# Minibinder variants against a Corynebacterium durum flavodoxin-like domain-containing protein

Target sequence: MTLYVITESFFGNTRRIGEVIATELDVVLYGAASAPTDFADGDAVIVGAPTHNGRLPTPATREKALAMEGARMYDNCAGLLEWLEEVRGKGSSVRAAAFDTVVPGGAWFGSAAKRSVKKLKRIGFQVDTPAEHFLVAGTPPVLRDGELVHARDWAARLAERWQVG

Starting binder: SSEALREVVAIFRRLRELDKSEDEGYDDEWERLVNRLYEIVREYFPEDYPIFVVLQGNRGVKDADTDKVTEEEVLDFADAIQELIK

All structures and binding outcomes here were computed rather than measured, and are at best plausible estimates.

## The binder's loops and hydrophobic face

Trial 1 made E24->G, N58->L and V61->A in the starting binder, the initial template. E24 had formed a salt bridge with target R122, N58 had hydrogen-bonded to target T51 and T101, and V61 had touched target K64. Given these mutations, the variant was expected to fall far short of the template in binding. G24 lost steady contact, L58 met target F109, and the backbone of A61 bonded to target T139. The pose shifted and binder D27 lost its salt bridges, but no single mutation could be blamed.

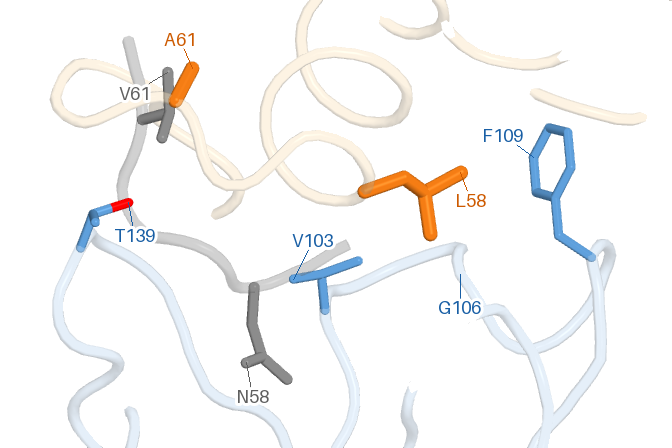
N58->L and V61->A near target V103, G106, F109 and T139, with old side chains gray, new ones orange and target residues blue. These views use one predicted model apiece and draw its polar contacts as dashes; the text counts only contacts that most of the models share.

Trial 2 made N58->V alone, replacing a residue that also nestled against target P50, V136 and P141. With this mutation, predicted binding weakened. The binder shifted, and V58 lay against target F109. Like leucine, valine has no amide to bond with target T101, which may have released the loop from its site.

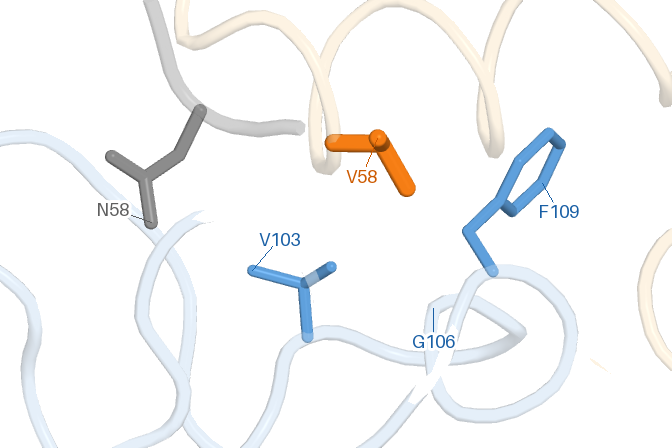
N58->V with target V103, G106 and F109.

Trial 3 combined F12->L, V53->W and A78->M. F12 had touched target W108 and F109, V53 target V103, and A78 target W108. Should these be adopted, the prediction ran, the target would be held more weakly. L12 kept its partners and M78 added target F109, but W53 found no steady contact. Binder Y38 and N58 lost hydrogen bonds, suggesting that the altered side-chain sizes together disturbed the fit.

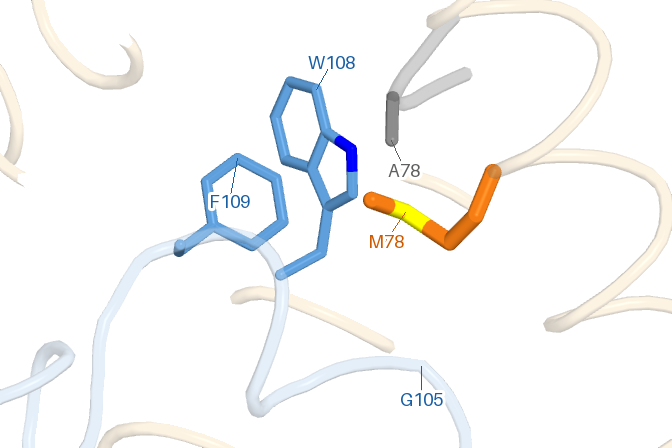
A78->M with target G105, W108 and F109.

Trial 4 made L55->F in helix 3, where leucine had touched target F109 and shared a backbone hydrogen bond with target N53. If phenylalanine was introduced, binding was predicted to improve greatly, and this variant became the template. F55 rested on target G106 and F109, while binder Q56 took over the backbone bond. The larger ring may have reseated the helix favorably.

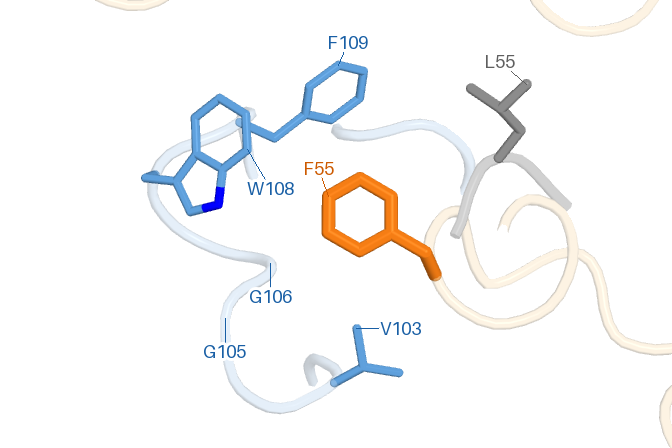
L55->F with target V103, G105, G106, W108 and F109.

## Around target N53 and the basic patch

Trial 5 made D27->T in helix 2, where aspartate had formed salt bridges with target R55, R115 and K119. Given threonine, the variant was expected to bind far less well than the template. It could not be placed reliably on the target, probably because a neutral side chain could not pair with that cluster of positive charges.

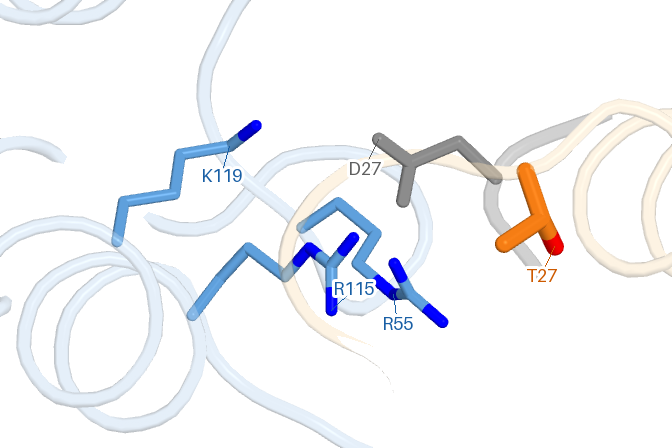
D27->T laid onto the template's pose, with target R55, R115 and K119.

Trial 6 made Q56->E. Glutamine had lain against target N53, bonded backbone to backbone. With glutamate, modelled binding weakened sharply. E56 only grazed N53, the pose moved, and binder D19 lost its salt bridge to target K114. The two side chains are similar in shape, so the likely cost was a charge placed where it had no partner.

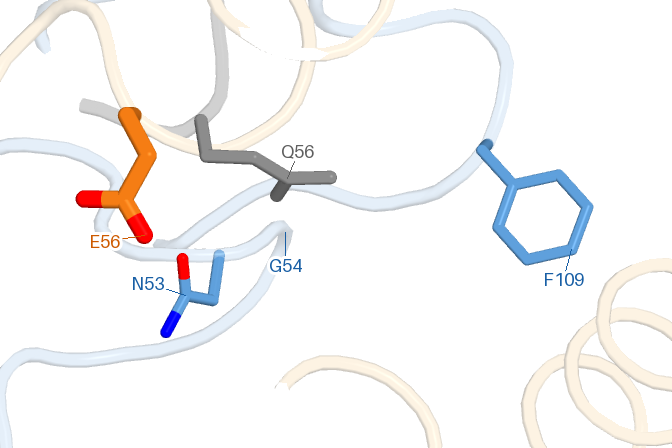
Q56->E with target N53, G54 and F109.

Trial 7 made V34->L at a helix 2 position that also touched target N53. Were leucine adopted, the target was predicted to be held much more weakly. L34 still reached N53, but the binder shifted, losing the hydrogen bond from its Y38 to N53 and the salt bridge from its D27 to target R115. The longer side chain probably lacked room.

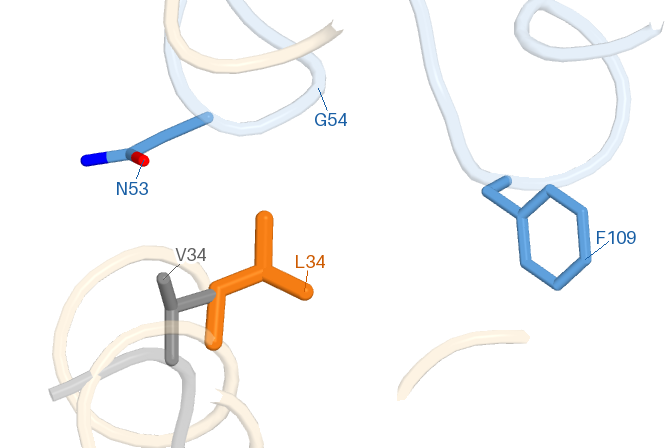
V34->L with target N53, G54 and F109.

Trial 8 made D27->A, returning to the aspartate paired with target R55, R115 and K119. If alanine was introduced, binding was expected to weaken greatly, and no dependable bound arrangement emerged. Alanine suits helices well, so the result it shared with threonine pointed to the missing carboxylate more than to helix stability.

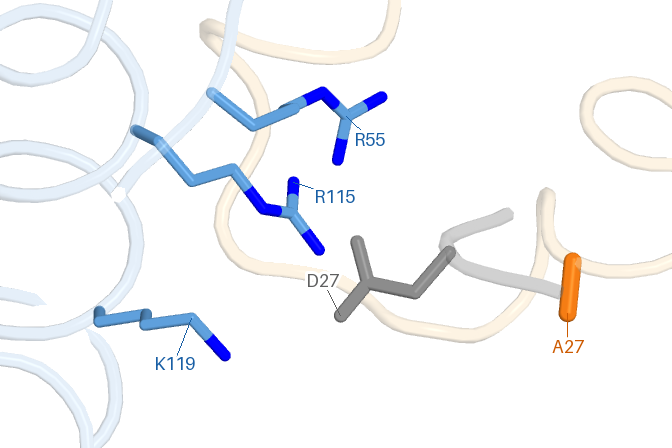
D27->A laid onto the template's pose, with target R55, R115 and K119.

## The target loops bearing W108 and T139

Trial 9 combined F55->L, T66->I and A78->S. F55 had touched target G106 and F109, the backbone of T66 had bonded to target T139, and A78 had rested on target G105. Given these mutations, the variant was expected to surpass the template in binding, and all three were carried forward. I66 packed against T139, and S78 hydrogen-bonded to target W108 and the G105 backbone. L55 only brushed the target, so the new contacts at 66 and 78 plausibly outweighed the loss of the ring, though this trial could not separate their effects.

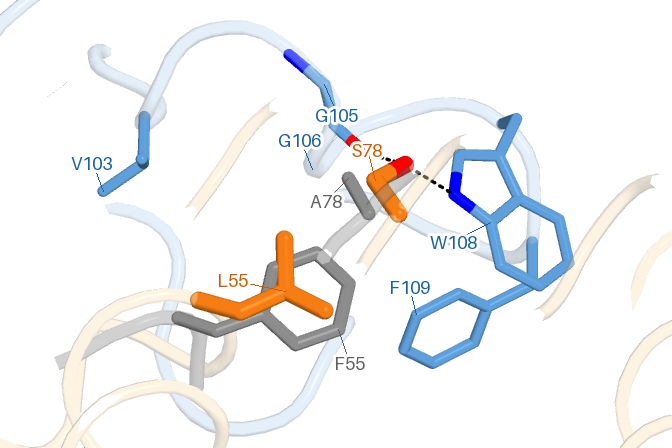
F55->L and A78->S with target V103, G105, G106, W108 and F109.

Trial 10 made I66->T, reverting the loop residue that lay against target T139. With threonine restored, predicted binding fell steeply, and the binder's placement became uncertain. Isoleucine's nonpolar contact therefore seemed important to the preceding gain. Earlier templates had docked with T66, however, so its value probably depended on the residues at binder positions 55 and 78.

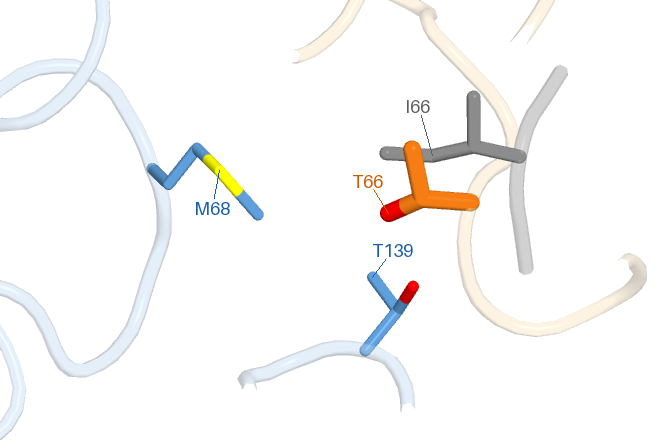
I66->T laid onto the template's pose, with target M68 and T139.

Trial 11 made Q82->Y in helix 4, where glutamine had leaned on target W108. Should tyrosine be adopted, the computed hold on the target would be far weaker. Y82 still touched W108, while binder Y38 and N58 lost their packing against target N53. The ring may have nudged the binder, but the local contacts did not explain so large a drop.

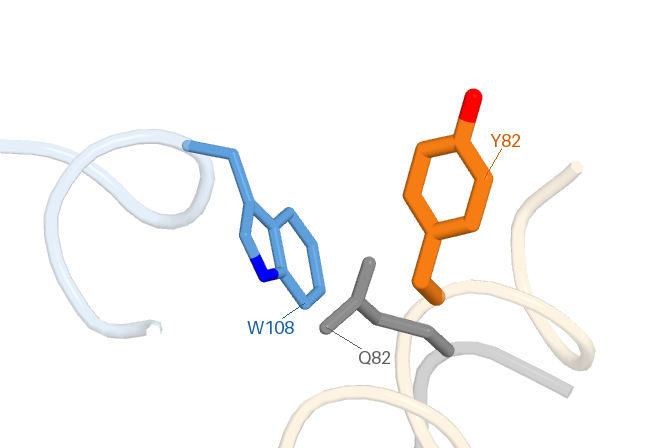
Q82->Y with target W108.

## Binder helices 1 to 3

Trial 12 combined F12->Y, D19->Y and D27->Q. F12 had touched target W108 and F109; D19 had contacted target F109 and K118 and paired with K114; D27 had paired with target R55, R115 and K119. If all three were introduced, binding was predicted to weaken greatly. No trustworthy pose remained. Removing two negative charges opposite a basic surface was a likely cause, although the added bulk of the tyrosines could also have contributed.

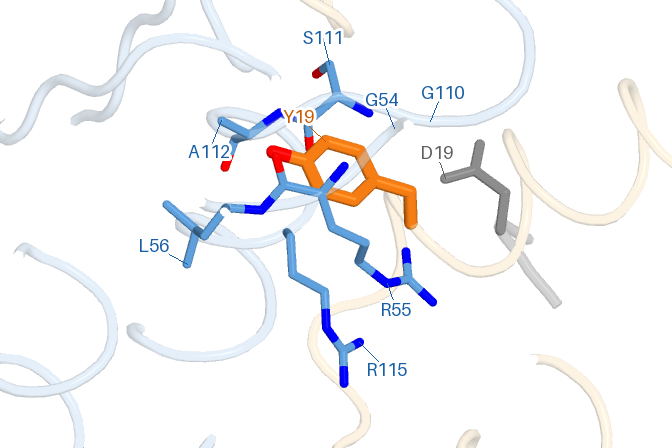
D19->Y laid onto the template's pose, with target residues including R55, G110 and R115.

Trial 13 made I51->A at a helix 3 position with no steady contact to the target. Given alanine, the variant was expected to bind better than the template, and it became the new one. A51 had no steady contact either, but binder D19 gained packing against target G110 and K114, and the backbone of binder D23 bonded to target K118. The effect was presumably indirect, perhaps a change in how the binder's helices settled together.

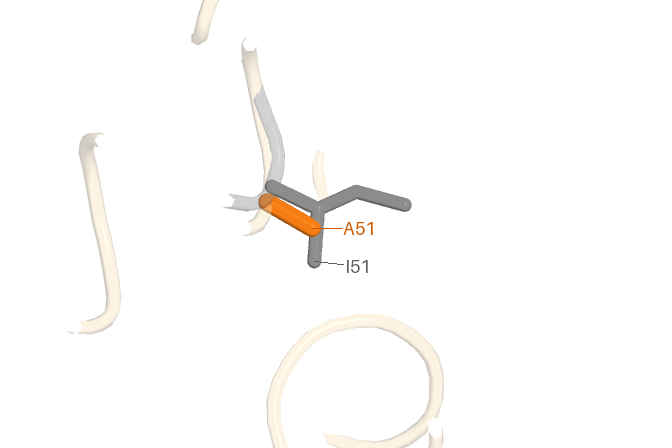
I51->A, with no target residue close enough to be drawn.

Trial 14 made D27->Q alone. In this template, aspartate had formed salt bridges with target R115 and K119 and a backbone hydrogen bond to target R55. With glutamine, modelled binding weakened. Q27 managed a hydrogen bond to R115, apparently only a partial substitute for charge pairing. The penalty was milder than for threonine or alanine, though those had been tried in a different template.

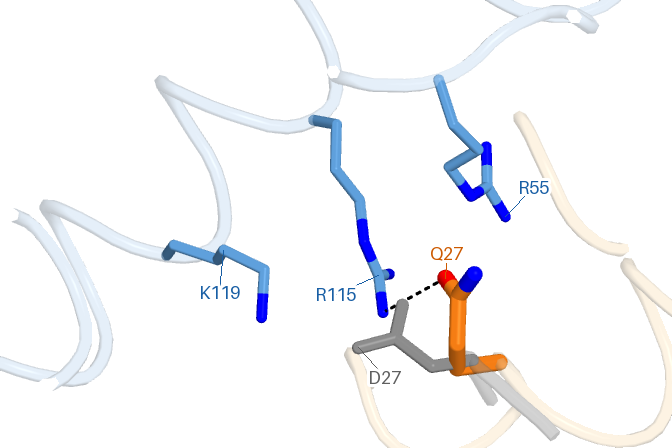
D27->Q with target R55, R115 and K119.

## The long binder loop and helix 4

Trial 15 made N58->Y. By now the asparagine only skimmed target N53, T61 and K64. Were tyrosine adopted, the target was expected to be held less tightly. Y58 packed against target H52, T61 and K64, but binder R16, D19 and D23 lost contacts elsewhere. Extra bulk in this loop may have come at the expense of the fit around helix 1.

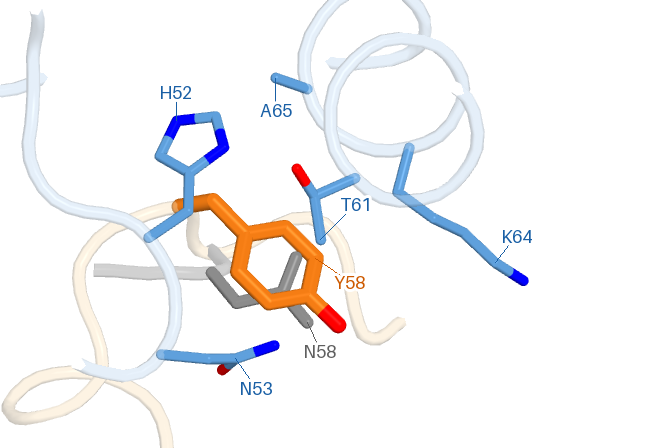
N58->Y with target H52, N53, T61, K64 and A65.

Trial 16 combined E71->V, L75->W and S78->L along helix 4. E71 had paired with target R144, L75 had touched target P104, and S78 had hydrogen-bonded to target G105 and W108. If these were introduced, computed binding would weaken greatly. V71 had no steady partner, while W75 and L78 lay against the same target residues as before. Greater hydrophobic bulk seemingly could not replace the lost polar interactions, though each mutation's share was unknown.

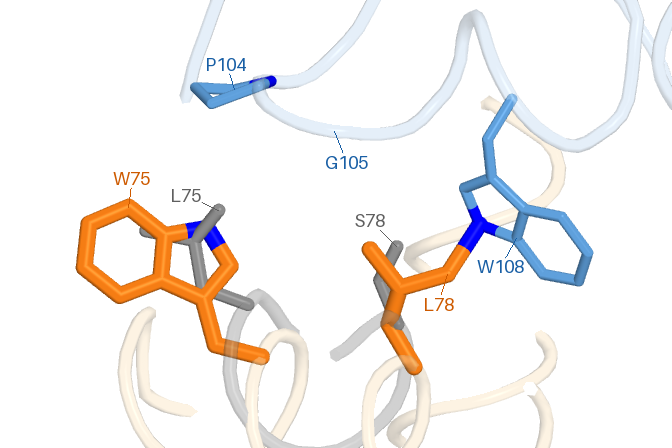
S78->L and L75->W with target P104, G105 and W108.

Trial 17 combined L18->R, I66->T and I81->P. The backbone of L18 had bonded to target K118, I66 had touched target T139, and I81 target W108. Given these mutations, the variant was expected to fall far below the template in binding, and it could not be docked with confidence. I66->T had already been costly alone; proline may also have disrupted helix 4, and the target's basic patch may have repelled the arginine.

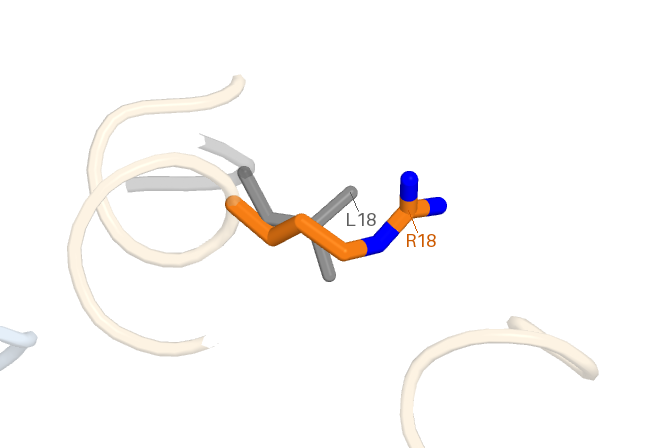
L18->R laid onto the template's pose, with no target residue close enough to be drawn.

## The whole interface

The best design came from trial 13 and was predicted to bind far better than the start, with a confidently modelled interface. It carried I51->A, T66->I and A78->S, position 55 having returned to leucine.

Final binder: SSEALREVVAIFRRLRELDKSEDEGYDDEWERLVNRLYEIVREYFPEDYPAFVVLQGNRGVKDADIDKVTEEEVLDFSDAIQELIK

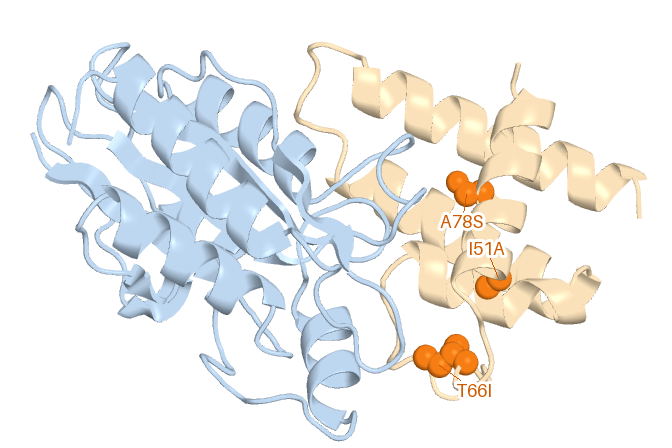
The final complex, with the target pale blue, the binder pale orange and side chains that differ from the start as orange spheres.

The predictions favored acidic binder residues opposite target R55, K114, R115, K119 and R122. The evidence was clearest for binder D27, where every neutral replacement did worse, while D19, E24 and E31 supplied further salt bridges. Around target N53, they favored a close, uncharged fit from binder V34, Y38 and Q56, with W30 bonding to the target backbone.

Target W108 and F109 were covered largely by hydrophobic binder residues, including F12, L15, W30, L55, I81 and I85, alongside a small hydrogen-bonding serine at 78. The best models also had isoleucine at binder position 66 against target T139, glutamate at 71 opposite target R144, and alanine at 51, off the contact surface.

In the binder, the predictions argued against removing the charge at 27, adding a negative one at 56, enlarging 34 or 82, and replacing N58 with a hydrophobic or aromatic residue. Added bulk helped at 55 in one template, but more often the models favored side chains that preserved the surrounding salt bridges and hydrogen bonds.